Side-chain preferences of a nanobody at a helical site on an immunity protein

An arginine stands out from the helix at the centre of this site, a long, positively charged side chain among leucines, alanines and a threonine. It belongs to the target, an Immunity protein 35 domain-containing protein from Streptosporangiaceae, and the binder is a nanobody of 112 residues. All structures and binding effects described here are computed rather than measured, and may be mistaken.

The target sequence, possibly one domain of the protein, is: MNSLMEAAVALQRHQREQRDILALTRLHAALLARGLRAEWRDNNSALLVRGPNPGLPVLVTISYGGSHYCWHDDDHRHPTGDPEGAVRALADFLGR

The starting nanobody is: EVQLVESGGGLVQAGGSLRLSCVASGIGANVDVMAWYRQPPGNERDWVATIVEDDIYYADSVKGRFTVSRDNAKNTLYLQMNSLEPEDTATYYCWDTFNNIWGQGTLVTVSS

Modelled complex:
């Protein structure tokens, strides 16, 4: 009863975490392949991304139920189905 | 828990080839989302390649020379390294992103 409800809640949280890690792993690899620097943060729930030039890095998270990469206080967002487009958007944000 | 064991390292002359293996074991282990890293002597770990389901990404320094593959029936990730150069000398690690687990590494030495 209560332990079954607790187990169901824990499973849902685990599934959301795995979905988000999958999306961030695609972004991480795509960023590194384009020569940007990215470090895992917050127990693999975020990426700290740095451009090629000096400047403040940005923290990228997953929001909107797994549908978007988000950064800069969620003012910038990009669909998780398009990690290559997110890399371009992040590169433009960080390098310009 | 999930465990990763690398093997296949050794001494090889420049221009040679090696194939590394990373075997994943334990409940829930798979090789769908994995990365290869390497640590040259006295340096930090450098990213080599990542496989995410059917997508494979490579560092520029290894592109065209290294190939990642897997055998799901054996829960094994492979790194085929061709045209090896002395700067490829490193301990090679596999990394499971979902479980945040590293293998113990396998040493590759490339001599001139």

Numbering runs sequentially along each chain and follows no antibody scheme. The arginine is the target's R26, which forms salt bridges with E53 and D55 in the binder's CDR2. The binder's V33, W47, T50, V52 and Y57 cover the helix from T25 to A33. In CDR3, F98 rests on the target's Q18, I21 and L22, while W95 and T97 meet its W40. Each round alters the best design so far, called the incumbent, and is judged against it.

In round 1, under F to D at position 98, predicted binding is worse. The phenyl ring lies across the target's Q18, I21 and L22, whereas aspartate only grazes I21. A short, charged side chain is probably a poor cover for this largely nonpolar patch.

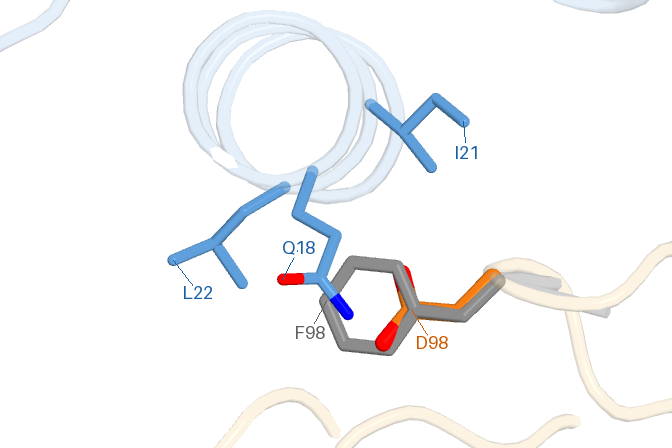
F to D at position 98 beside the target's Q18, I21 and L22, with the old side chain in gray, the new one in orange and target residues in blue. These views use one predicted model apiece and draw its polar contacts as dashes; the text counts only contacts that most of the models share.

In round 2, under Y to H at position 57, the interface is expected to weaken. Tyrosine covers the target's A29 and A30, but histidine reaches only A29, and the binder's T97 also loses its packing on the target's W40. Alanines leave a flat surface, which the larger ring plausibly covers better.

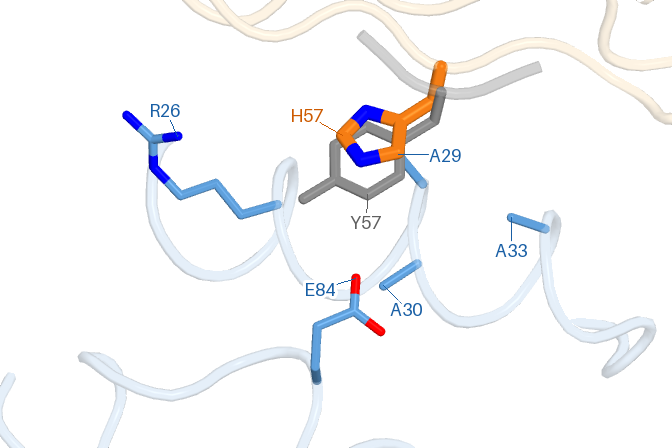
Y to H at position 57, with the target's A29, A30 and neighbouring residues.

Round 3 combines D to Q at position 55 with F to D at position 98, and is predicted to lower affinity sharply. The variant cannot be placed reliably on the target. Glutamine lacks the charge that pairs D55 with the target's R26, and since the result is poorer than in round 1, that loss seems to add to the cost of removing the ring.

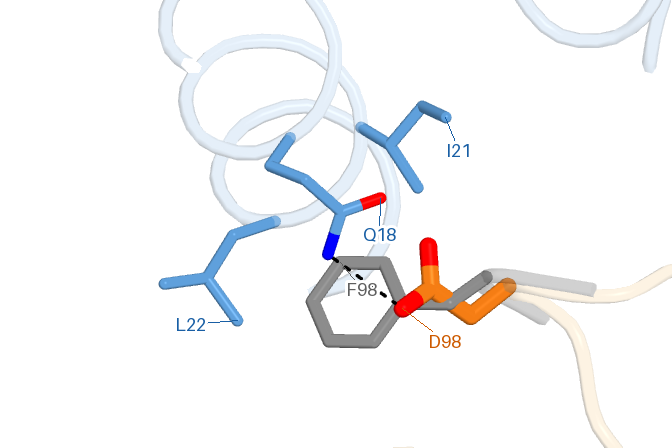
F to D at position 98, with the target's Q18, I21 and L22.

For round 4, the model suggests that Y to R at position 57 with F to V at position 98 hinders recognition. Arginine keeps the packing on the target's A29 and A30 and adds a salt bridge to E84, while valine holds Q18 and I21 but loses L22. The binder's V33 picks up that leucine, and its T97 gains a hydrogen bond to the target's T25. These gains do not add up to a better design.

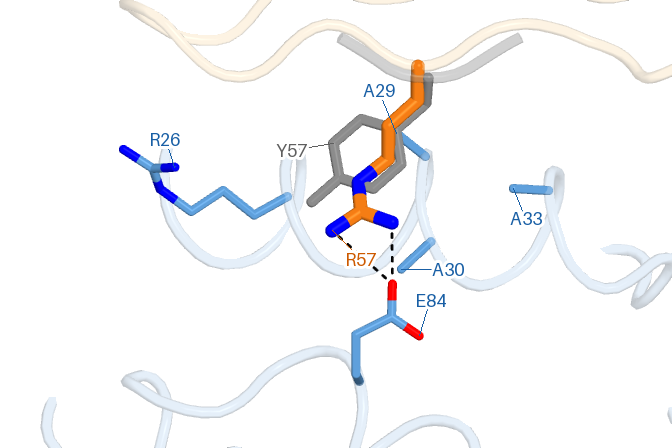
Y to R at position 57, with the target's R26, A29, A30, A33 and E84.

In round 5, under V to K at position 52 and Y to F at position 57, predicted binding is much worse. No dependable arrangement of the complex emerges. V52 normally sits against the target's T25 and R26, where lysine would bring extra length and a like charge. That is a plausible cause, but it cannot be separated from the loss of the tyrosine hydroxyl.

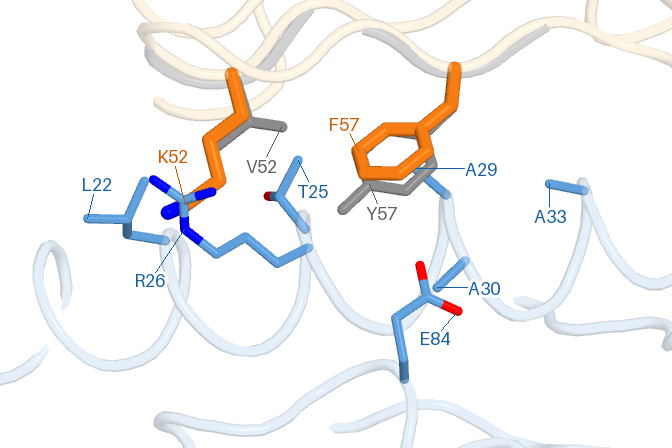
Y to F at position 57 and V to K at position 52, laid onto the earlier design's pose, with target residues including T25, R26, A29 and A30.

In round 6, under Y to R at position 57 alone, the modelled interface becomes far weaker. Arginine again lies on the target's A29 and A30 and pairs with E84, so the contacts do not explain the loss. An exposed salt bridge may be worth less than a rigid ring on this surface. The milder result in round 4 suggests that valine at position 98 softens the penalty.

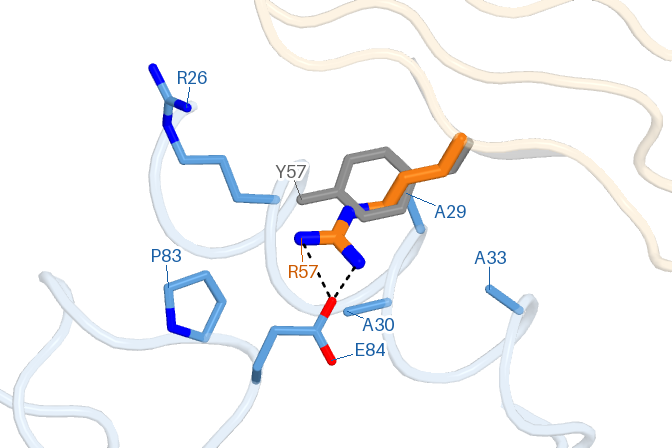
Y to R at position 57, with the target's A29, A30, E84 and nearby residues.

Round 7, V to W at position 52, is computed to be strongly affinity-lowering. The compact valine fits against the target's T25 and R26, but with tryptophan the binding geometry is uncertain. There is probably too little room for an indole so close to the helix.

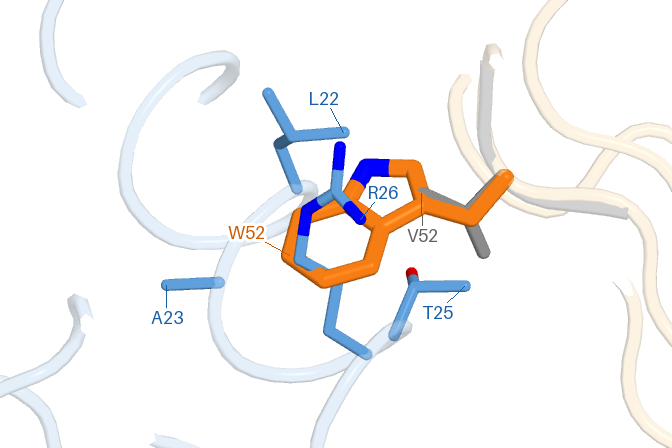
V to W at position 52, laid onto the earlier design's pose, with the target's L22, A23, T25 and R26.

For round 8, the model suggests that E to R at position 53 with Y to H at position 58 impairs recognition. Glutamate packs on the target's L22 and pairs with R26; arginine gives up both and sets a positive charge near R26. Either residue at position 58 only brushes the target's A33, so repulsion at position 53 is the likelier explanation.

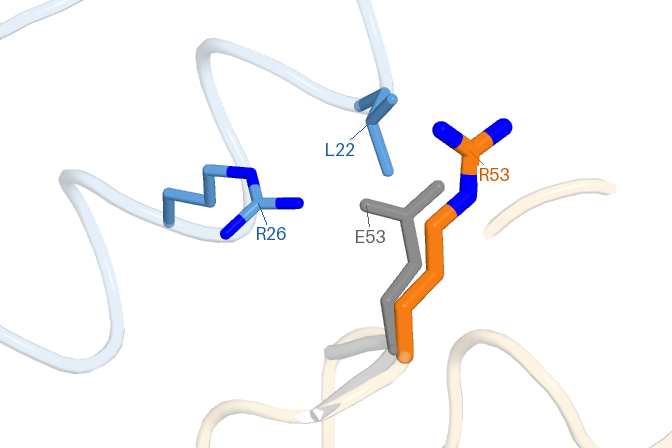
E to R at position 53, with the target's L22 and R26.

In round 9, under V to L at position 33, predicted binding is worse. Leucine keeps valine's contact with the target's T25 and extends to L22, but the binder's F98 loses its own hold on L22. The longer side chain appears to compete with a neighbour for the same surface.

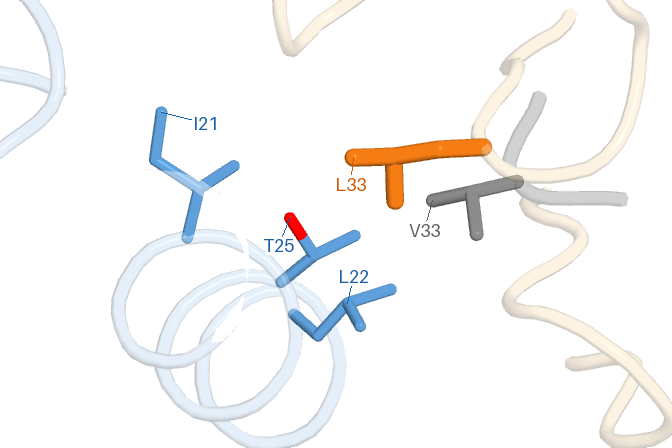
V to L at position 33, with the target's I21, L22 and T25.

In round 10, under Y to D at position 58, the interface is expected to be neither stronger nor weaker. Both residues make only glancing contact with the target's A33. Tolerance of so different a side chain suggests that this position contributes little, and the incumbent stays.

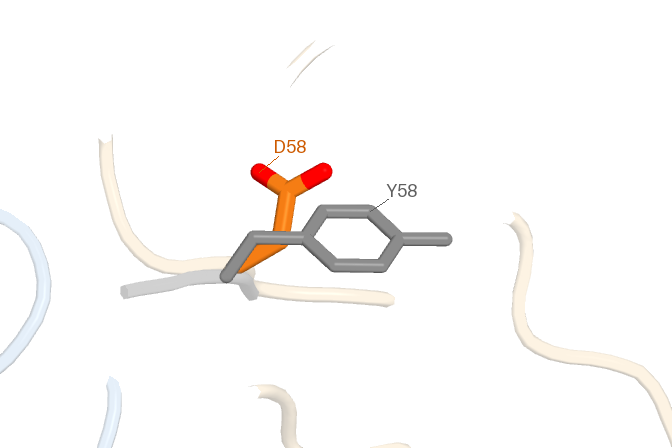
Y to D at position 58, with no target residue close enough to be drawn.

Round 11 pairs V to Q at position 52 with N to S at position 100, and is predicted to lower affinity greatly. The model finds no convincing placement. N100 is only at the fringe of the target's N44, so suspicion falls on the longer, polar glutamine beside T25 and R26, although neither change is tested alone.

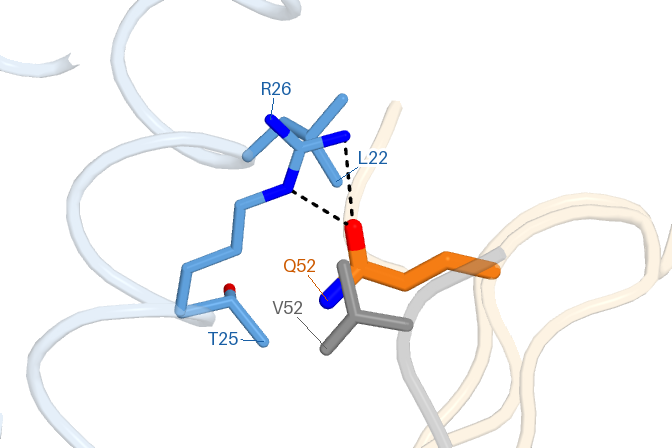
V to Q at position 52, with the target's L22, T25 and R26.

For round 12, the model suggests that V to Y at position 52 severely hinders recognition. Valine's fit against the target's T25 and R26 again gives way to an unresolved complex. Lysine, tryptophan, glutamine and tyrosine differ widely in chemistry but are all larger than valine, which points to a limit on size.

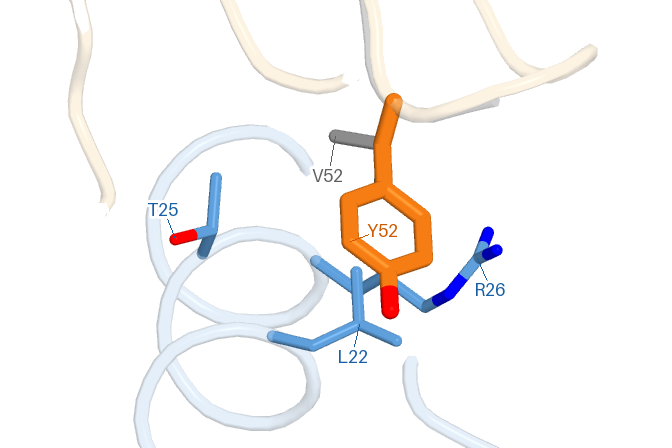
V to Y at position 52, laid onto the earlier design's pose, with the target's L22, T25 and R26.

In round 13, under E to R at position 53 and D to N at position 55, predicted binding is much worse. Both acidic partners of the target's R26 are gone, a positive charge replaces one, and no trustworthy pose results. The milder loss in round 8, where D55 remains, is consistent with that aspartate helping to anchor CDR2.

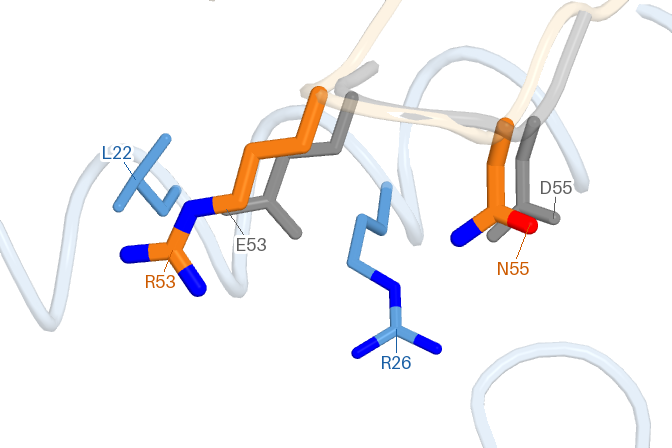
E to R at position 53 and D to N at position 55, with the target's L22 and R26.

In round 14, under N to V at position 100, the modelled interface becomes stronger. Asparagine skims the target's N44, and valine skims both N43 and N44, while the binder's W95 no longer packs on the target's W40. Such light contacts do not explain the gain, which may arise from how CDR3 settles. The V100 design becomes the incumbent.

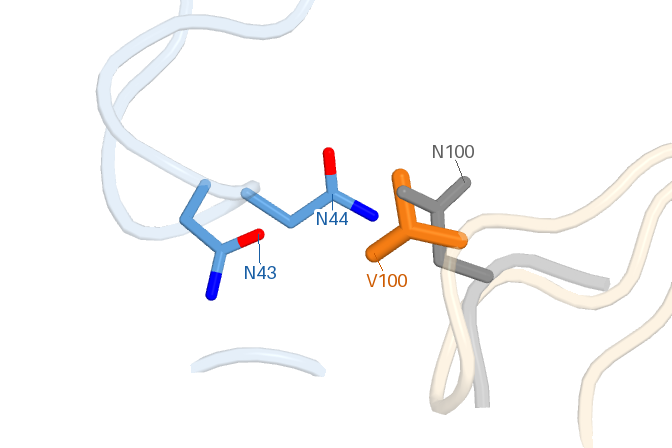
N to V at position 100, with the target's N43 and N44.

Round 15, V to T at position 100, is computed to preserve affinity. Threonine has valine's branched shape with a hydroxyl in place of a methyl, and lightly touches the target's N44 without reaching N43. The position evidently need not be strictly nonpolar. V100 is retained.

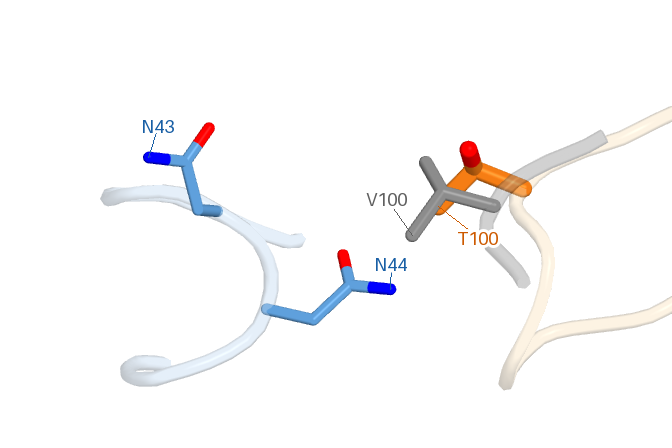
V to T at position 100, with the target's N43 and N44.

For round 16, the model suggests that E to L at position 53 with V to R at position 100 enhances recognition. Leucine gives up the salt bridge to the target's R26 but keeps the packing on L22, a natural partner for it, and D55 still pairs with R26. Arginine is long enough to lie against the target's N43 and N44, which valine hardly reaches. Either change could be responsible, and both pass into the new incumbent.

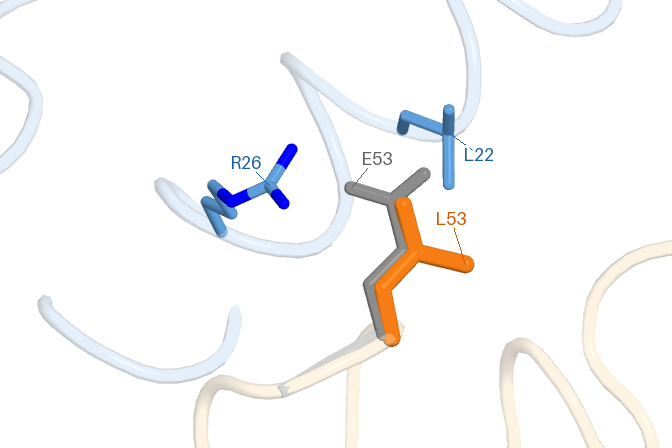
E to L at position 53, with the target's L22 and R26.

In round 17, under Y to H at position 58 and F to I at position 98, predicted binding is essentially unaffected. Position 58 stays marginal to the target's A33. Isoleucine makes only light contact with the target's Q18 and I21 and leaves L22, so the contacts do not account for the even result. A nonpolar residue may be easier to accept here than aspartate, though the rest of the binder also differs from round 1. Neither change is kept.

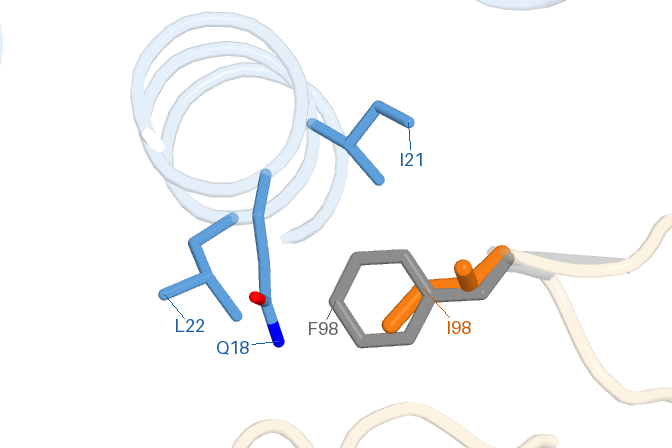
F to I at position 98, with the target's Q18, I21 and L22.

In round 18, under V to Y at position 52 and R to S at position 100, the interface is expected to become far weaker. Tyrosine keeps the target's R26 but trades T25 for L22, from which the binder's L53 is displaced. Serine loses the packing on the target's N43 and N44, just brushing the latter. Round 12 makes crowding by tyrosine a likely cause, though serine may contribute.

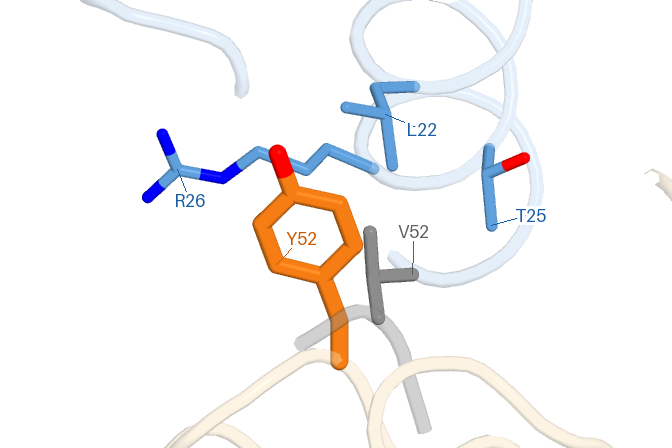
V to Y at position 52, with the target's L22, T25 and R26.

The best design overall is that of round 16, which differs from the start by E to L at position 53 and N to R at position 100. It is predicted to bind better than the starting nanobody, and its modelled interface carries moderate confidence.

Its sequence is: EVQLVESGGGLVQAGGSLRLSCVASGIGANVDVMAWYRQPPGNERDWVATIVLDDIYYADSVKGRFTVSRDNAKNTLYLQMNSLEPEDTATYYCWDTFNRIWGQGTLVTVSS

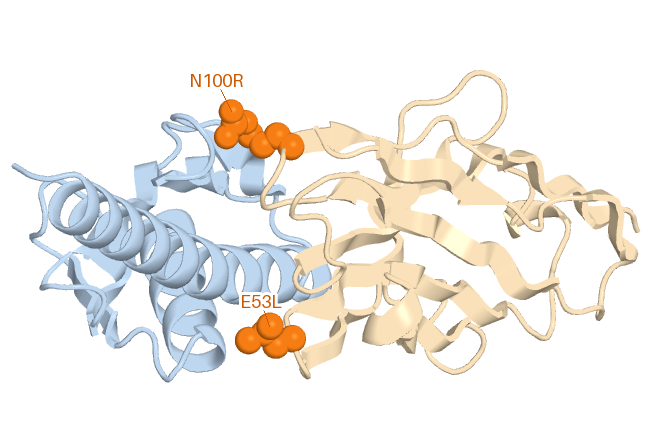
The whole final complex, with the target in pale blue, the binder in pale orange and the side chains that differ from the start as orange spheres.

Along the target's helix, the predictions favor close-fitting, mostly nonpolar side chains. The binder's position 52 is best left as a compact valine against T25 and R26, since every variant with a larger residue there fares far worse. Valine is also preferred to leucine at position 33, and tyrosine to histidine or arginine at position 57, over the target's A29 and A30. Position 98 suits phenylalanine on the target's Q18, I21 and L22, and appears to tolerate isoleucine but not aspartate. The binder's W47 and T50 on the helix, and its T97, which packs on the target's W40 and makes a backbone hydrogen bond to N44, are part of the interface but remain untested.

For the target's R26, the predictions favor keeping an acidic partner at binder position 55 and avoiding positive charge at positions 52 and 53. With D55 in place, position 53 can be a leucine facing the target's L22, at least alongside R100. Position 100, by the target's N43 and N44, does better with valine or threonine than with asparagine and holds arginine in the best design, while position 58 appears permissive. An added contact is not enough in itself, for the variants that reach the target's E84 from position 57, or its L22 from position 33, are predicted to bind less well.